# Editing an antibody Fv against ThiS

The target was the bacterial thiamine biosynthesis protein ThiS: MQNAIKIHVNGEARTCRSGATVSDLLTELDIKTERVAVELNLEILDRAALGQRQIKDGDRVEIMSFIGGGSF

The starting heavy chain (HC) and light chain (LC), each numbered sequentially, were: VH: EVQLQQSGPELVKPGASVKISCKASGYTFKKHDTHWVKQSHGKSLEWVGYTFLLLGLIGYNQKFKSKATLTLDNSSRTAYMELRSLTSEDSAVYYCVRFNNRYPTDGIYYWGQGTTLTVSS VL: DIKMTQSPSSMYASLGERVTITCKASQGISDYLSWFQQKPGKSPKTLIYRASNLKDGVPSRFSGSGSGQDYSLTISSLEYEDMGIYYCLQFDSVPLTFGAGTKLELK

All structures and binding changes here were predicted by a model, not measured.

## HC D106F

HC D106, in CDR-H3, lay against target S65. Given HC D106F, the model expected binding to be essentially unaltered, so the starting sequence remained the working design. The ring also rested on S65, while HC N101 gained contact with target M64 and HC Y103 with target L29. The acidic group appeared dispensable here.

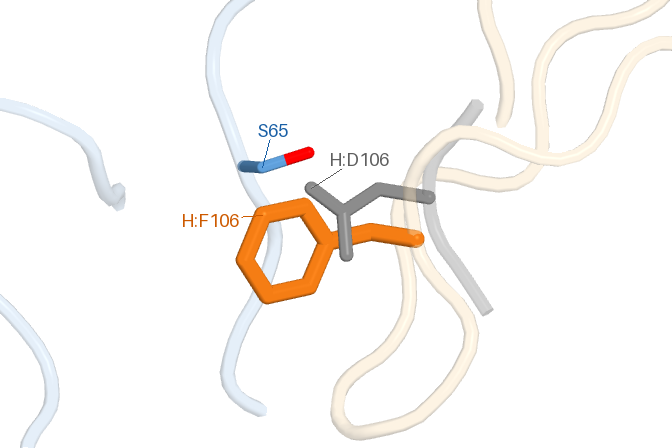
HC D106F beside target S65, with the old side chain gray, the new one orange and target residues blue. Each close-up shows one of several predicted models, with close polar atoms joined by dashes; the text follows the consensus of the predictions, so the two can differ.

## LC Y32S

LC Y32, in CDR-L1, leaned on target R35. The LC Y32S variant was predicted to bind about as well as the working design and was not kept. Serine made no lasting contact with the target, which suggested that the ring had contributed little.

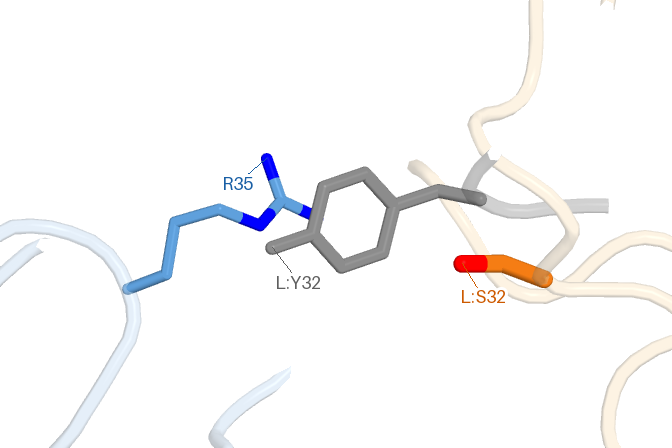
LC Y32S and target R35.

## HC D33N, HC L54E, HC D106Q and LC L96H

HC D33 grazed target I67, HC L54 lay against target I44 and M64, HC D106 met target S65, and LC L96 rested on I67. When this variant was compared with the working design, the predicted advantage went to the working design. The model could not place the complex reliably, so no new contacts could be read. Putting polar groups against hydrophobic residues may have been costly, but no single edit could be blamed.

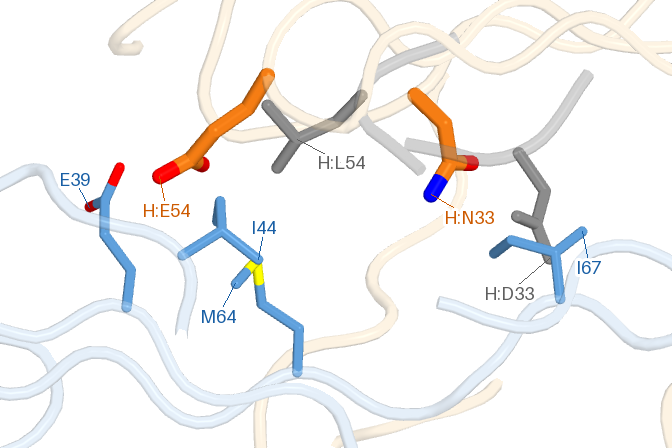
HC L54E and HC D33N with target E39, I44, M64 and I67.

## LC L96V

LC L96, in CDR-L3, made a hydrophobic contact with target I67. Relative to the working design, LC L96V left the predicted association much the same and was set aside. The shorter valine only brushed I67, so a close fit from this position seemed unnecessary.

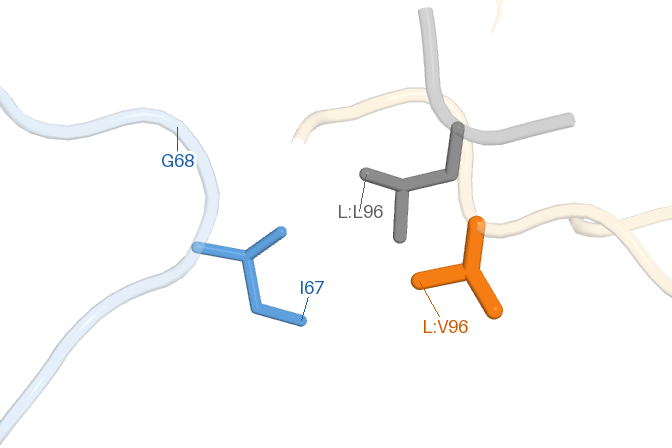
LC L96V with target I67 and G68.

## HC R102Y

HC R102, in CDR-H3, formed a salt bridge with target E62, lay against target N10 and hydrogen-bonded to its backbone. Given HC R102Y, the model expected improved binding, and this variant became the working design.

Tyrosine hydrogen-bonded to E62 and settled against target M64. Elsewhere, HC K31 gained a salt bridge to E62, HC L55 reached target F72 and HC Y103 reached target V36. The likely benefit was a side chain that could satisfy the carboxylate while also covering the neighboring methionine.

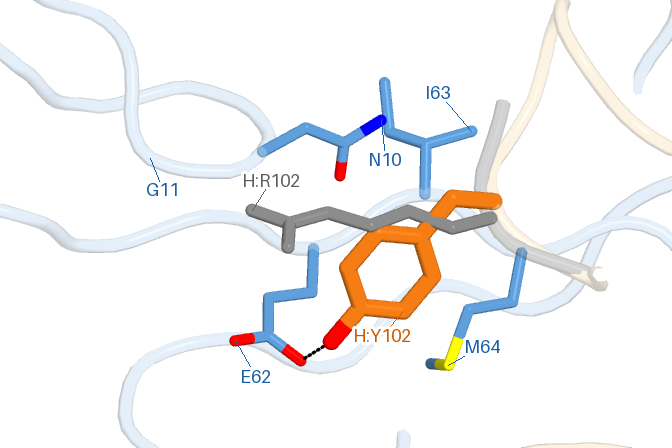
HC R102Y with target N10, G11, E62, I63 and M64.

## HC Y103V

HC Y103 touched target I31, V36 and I63, and its backbone hydrogen-bonded to target N10 and the I63 backbone. The HC Y103V variant was predicted to bind more tightly than the working design and replaced it.

Valine preserved those hydrogen bonds and the I31 and I63 contacts, trading V36 for target M64 and S65. HC Y102 now touched N10, and HC K31 rested on target E62. At target R35, the LC F91 backbone gained a hydrogen bond while LC Y32 lost one. Valine favors an extended backbone and is compact, which may have helped CDR-H3 sit against the target strand.

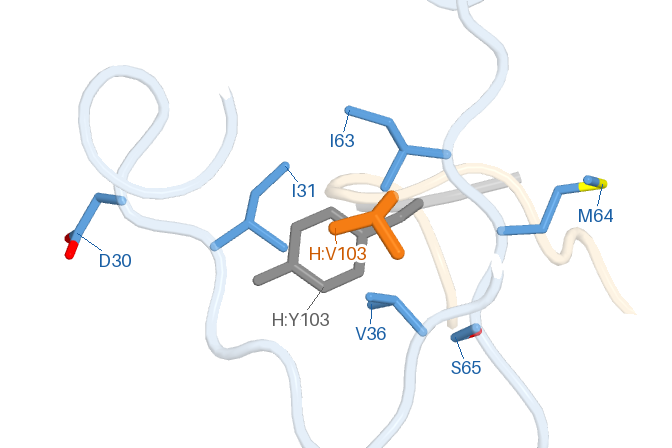
HC Y103V with target D30, I31, V36, I63, M64 and S65.

## LC D92T

LC D92, in CDR-L3, held target R35 through a salt bridge and a backbone hydrogen bond. Between LC D92T and the working design, predicted binding favored the working design, which stayed. Threonine had no persistent target contact, and LC Y32 and LC F91 also let go of R35. The negative charge probably held the flexible arginine where its other partners could reach it.

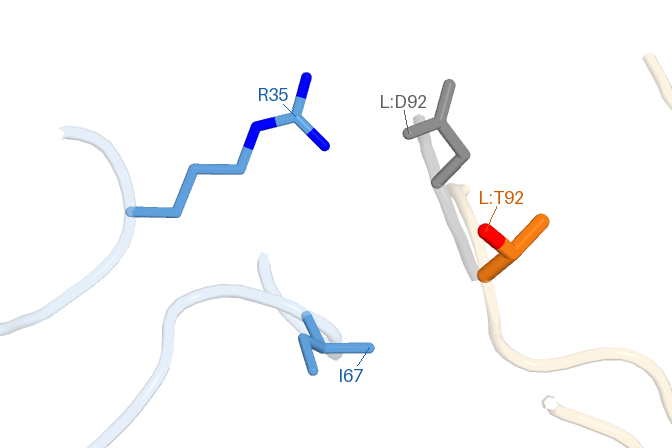
LC D92T with target R35 and I67.

## HC K31Y, HC N101S, HC Y102L and HC V103Y

HC K31 formed salt bridges with target E39 and E62, and HC N101 hydrogen-bonded to target S65. HC Y102 contacted target N10, E62 and M64, while HC V103 lay along target I31 and I63 to S65. Relative to the working design, these edits greatly weakened the predicted association and were dropped.

HC Y31 hydrogen-bonded to E39 and touched M64, as did HC F52 for the latter contact. HC S101 lacked the side-chain bond to the S65 backbone, and HC L102 only skimmed its neighbors, with no bond to E62. HC Y103 bonded to the target L29 backbone but lost contact with M64 and S65. The weakened CDR-H3 contacts were a plausible cause, though the edits could not be separated.

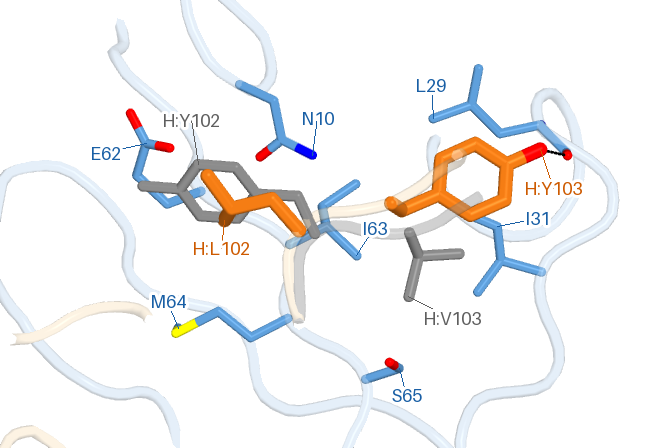
HC V103Y and HC Y102L with target N10, L29, I31, E62, I63, M64 and S65.

## HC K31Y

This variant changed only HC K31, the CDR-H1 lysine paired with target E39 and E62. Given HC K31Y, the model expected stronger binding, and the edit entered the working design.

Tyrosine hydrogen-bonded to E39 and spread across E39, E62 and target M64. Exposed salt bridges often yield little because water competes for both charges, so a polar bond combined with broader burial may have been worth more. An edit that helped alone had thus been hidden in the preceding combination.

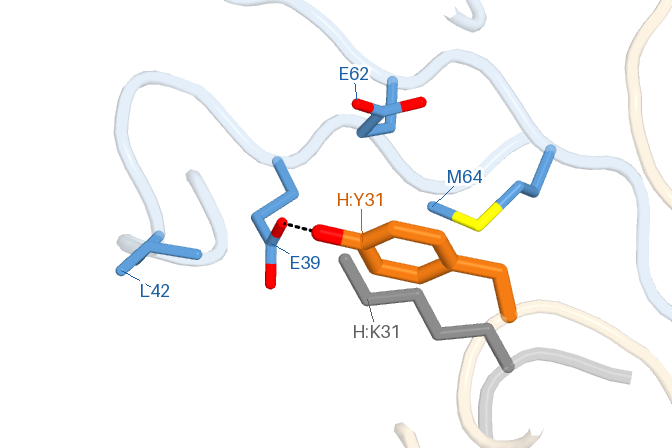
HC K31Y with target E39, L42, E62 and M64.

## HC L55E

HC L55, in CDR-H2, nestled among target A37, I44, F66 and F72. The HC L55E variant was predicted to bind less tightly than the working design and was discarded. Glutamate retained only the F72 contact. This nonpolar patch probably offered nothing to repay the cost of stripping water from a carboxylate.

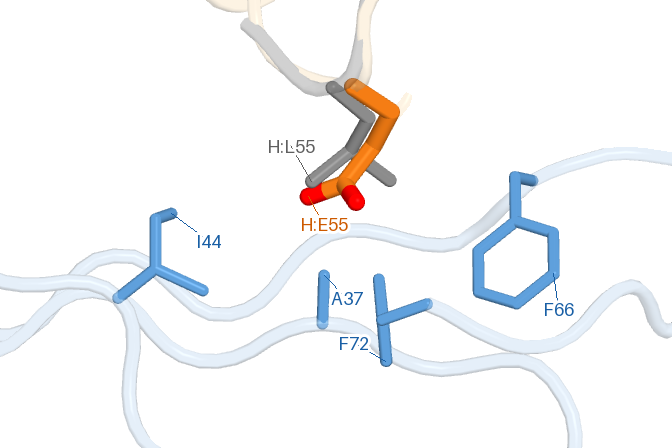
HC L55E with target A37, I44, F66 and F72.

## LC F91H

LC F91, in CDR-L3, hydrogen-bonded through its backbone to target R35. In predicted binding, LC F91H and the working design were roughly tied, and the edit was not adopted. Histidine had only glancing contact with R35 and target I67. The lost bond apparently mattered little, perhaps because LC D92 still held the arginine.

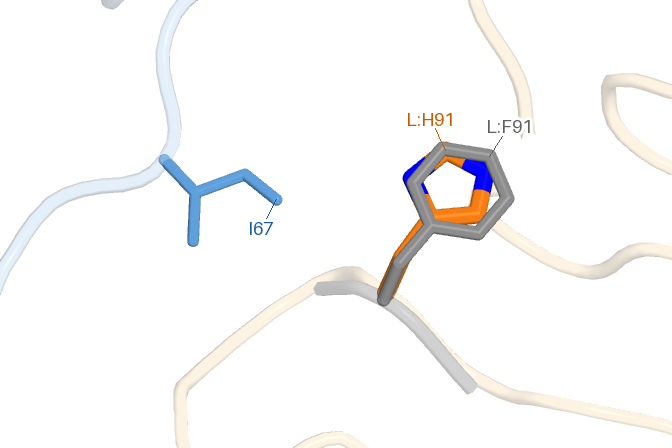
LC F91H and target I67.

## HC F99N

HC F99, in CDR-H3, rested on target I67. Relative to the working design, HC F99N made little difference to the predicted association and was not retained. Asparagine merely grazed target S65. HC L55 also lost target I44, and HC D106 lost a hydrogen bond to S65. The contacts did not explain why these losses were tolerated.

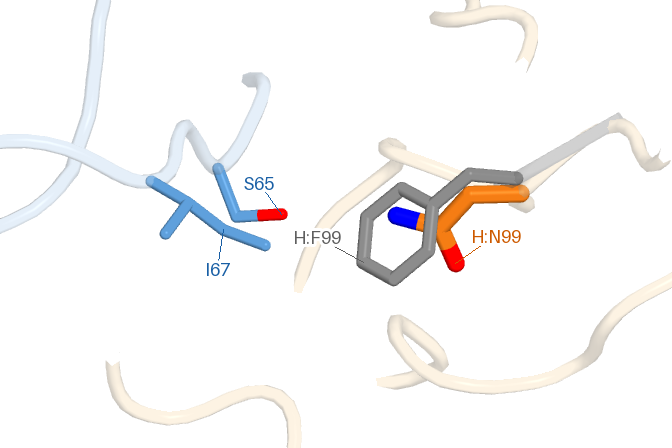
HC F99N with target S65 and I67.

## HC K30S, HC L55F, HC Y102Q and HC D106E

HC K30 had a salt bridge to target E39, and HC L55 sat in the patch around target A37 and F66. HC Y102 bonded to target E62 and covered target M64, while HC D106 bonded to target S65. Given these edits, the model expected sharply diminished binding, and the working design stood.

HC S30 left the interface, and HC F55 exchanged target F72 for M64. HC Q102 kept the E62 bond but not the M64 contact, and HC E106 touched S65 without bonding to it. HC N101 also lost M64, and LC F91 lost target R35. Any of these changes could have contributed.

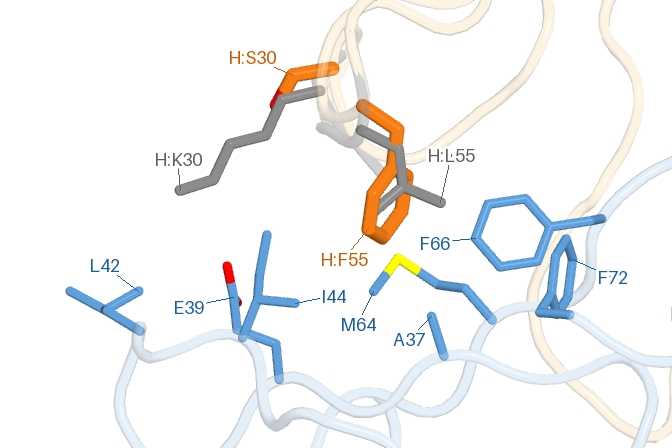
HC L55F and HC K30S with target A37, E39, L42, I44, M64, F66 and F72.

## HC Y31F

HC Y31 lay across target E39, E62 and M64, with a hydrogen bond to E39. The HC Y31F variant was expected to bind less tightly than the working design, so tyrosine stayed. Phenylalanine covered the same residues but could not form the bond. Since the side chains differ only by a hydroxyl, this pointed to a real role for that group beside the glutamate.

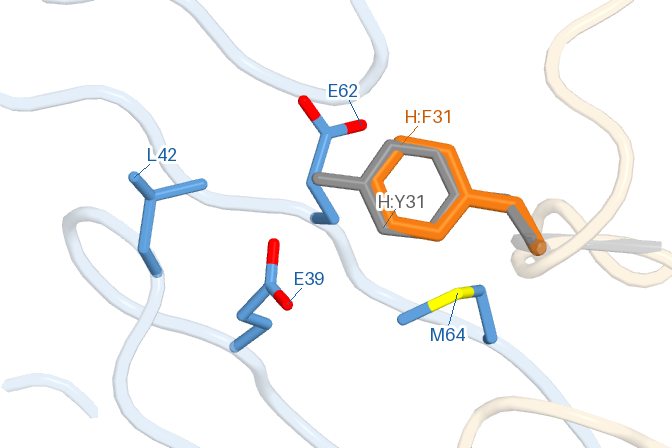
HC Y31F with target E39, L42, E62 and M64.

## HC Y102L

HC Y102 contacted target N10, E62 and M64 and donated a hydrogen bond to E62. Set against HC Y102L, the working design had a large predicted advantage and was retained. Leucine touched only N10, and the loss of both E62 and M64 was the likely cause. This edit could also have accounted for much of the drop in the earlier combination that contained it.

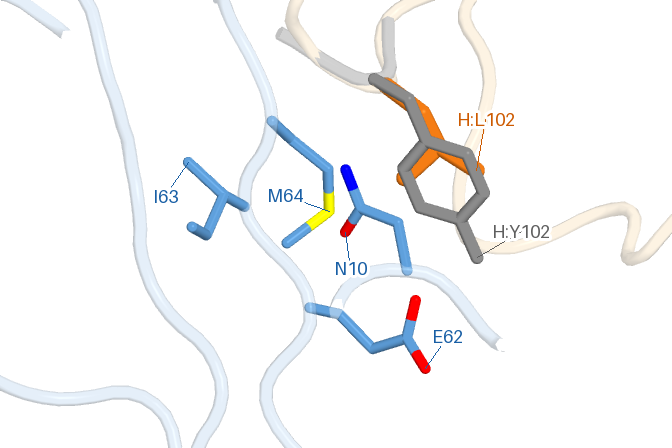
HC Y102L with target N10, E62, I63 and M64.

## HC Y102W

The same tyrosine, spanning target N10, E62 and M64, was next replaced by tryptophan. Relative to the working design, HC Y102W weakened the predicted association, though less than leucine had, and was not kept.

Tryptophan touched N10 and hydrogen-bonded to E62 but missed M64. Arginine, glutamine and tryptophan had all engaged E62, yet only tyrosine also sat firmly on the methionine. The site therefore seemed to need a particular shape as well as a donor.

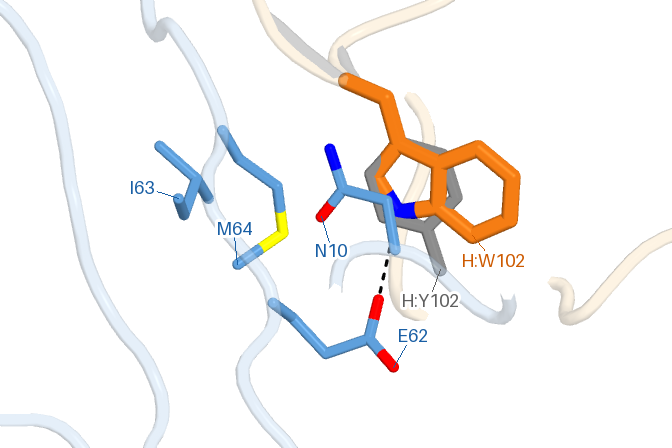
HC Y102W with target N10, E62, I63 and M64.

## HC L54V, HC D106F, HC Y109F and LC F91H

HC L54 touched target I44 and M64, and HC D106 hydrogen-bonded to target S65. HC Y109 had no regular target contact, and the LC F91 backbone bonded to target R35. Given these edits, the model expected improved binding, and all were carried into the working design.

HC V54 kept only M64, HC F106 lay against S65 and target F66, HC F109 stayed clear of the target, and LC H91 met target I67. LC D92 gained a backbone-to-backbone bond with target G68, while the HC N101 backbone lost a bond to S65. HC D106F and LC F91H had each been neutral alone in earlier backgrounds. The gain could have come from the other edits or from their combination, so none could take the credit.

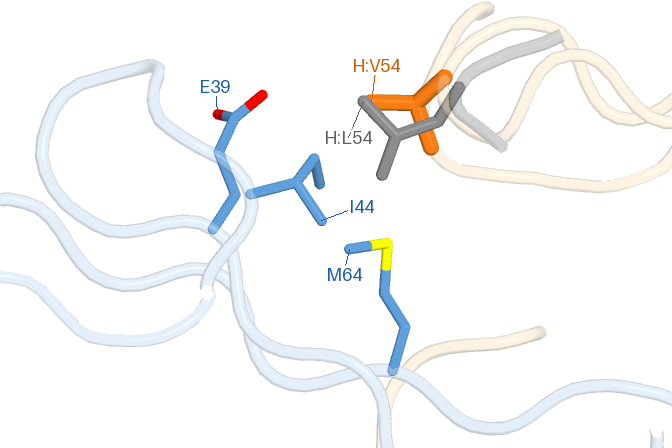
HC L54V with target E39, I44 and M64.

## LC S93D

LC S93, in CDR-L3, brushed target I67 and G68. The LC S93D variant was predicted to bind about as well as the working design and was not adopted. Aspartate only skirted G68, probably leaving its charge in solvent with no partner.

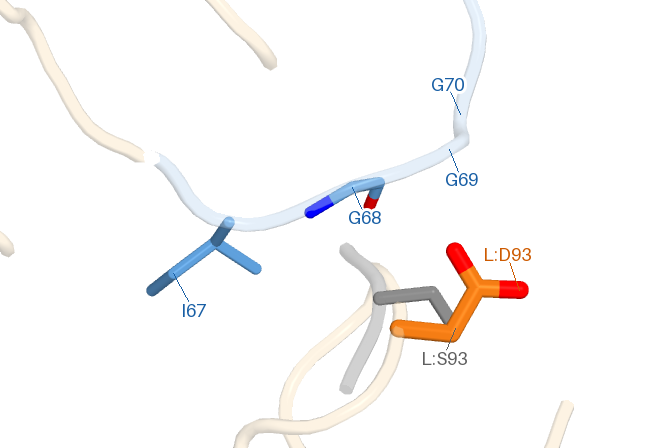
LC S93D with target I67, G68, G69 and G70.

## The final design

The best design carried HC K31Y, L54V, R102Y, Y103V, D106F and Y109F, together with LC F91H. It had a confidently modelled interface and was predicted to bind far better than the start.

Its sequences were: VH: EVQLQQSGPELVKPGASVKISCKASGYTFKYHDTHWVKQSHGKSLEWVGYTFLVLGLIGYNQKFKSKATLTLDNSSRTAYMELRSLTSEDSAVYYCVRFNNYVPTFGIFYWGQGTTLTVSS VL: DIKMTQSPSSMYASLGERVTITCKASQGISDYLSWFQQKPGKSPKTLIYRASNLKDGVPSRFSGSGSGQDYSLTISSLEYEDMGIYYCLQHDSVPLTFGAGTKLELK

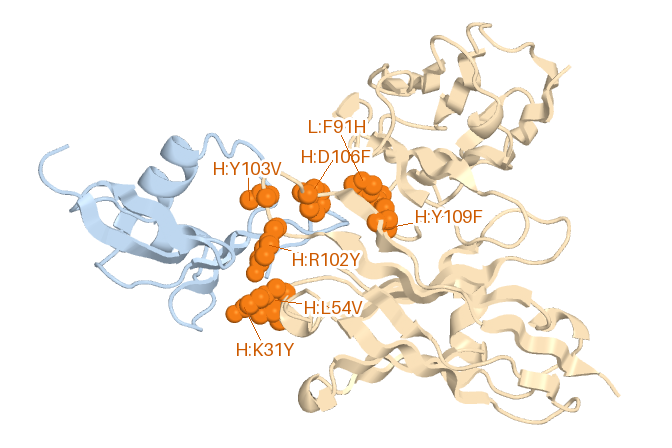
The whole final complex, with the target pale blue, the binder pale orange and side chains that differ from the start as orange spheres.

## What ThiS wanted from a binder

The predictions favored covering target M64 while hydrogen-bonding to target E39 and E62 beside it. Tyrosines at HC 31 and HC 102 did both and outperformed the original positive residues. Phenylalanine at HC 31 and tryptophan or especially leucine at HC 102 were edits to avoid.

The backbones of HC N101 and HC V103 paired with target S65 and I63, and compact valine was preferred to tyrosine at HC 103. The model also favored hydrophobic leucine over glutamate at HC 55, against target A37, F66 and F72, and an acid at LC 92 to hold target R35.

LC 32, 91, 93 and 96 and HC 99 and 106 each tolerated the single edit tested. The predictions thus left room for variation around target I67, provided the paired tyrosines, the hydrophobic contact from HC 55 and the salt bridge to R35 were preserved.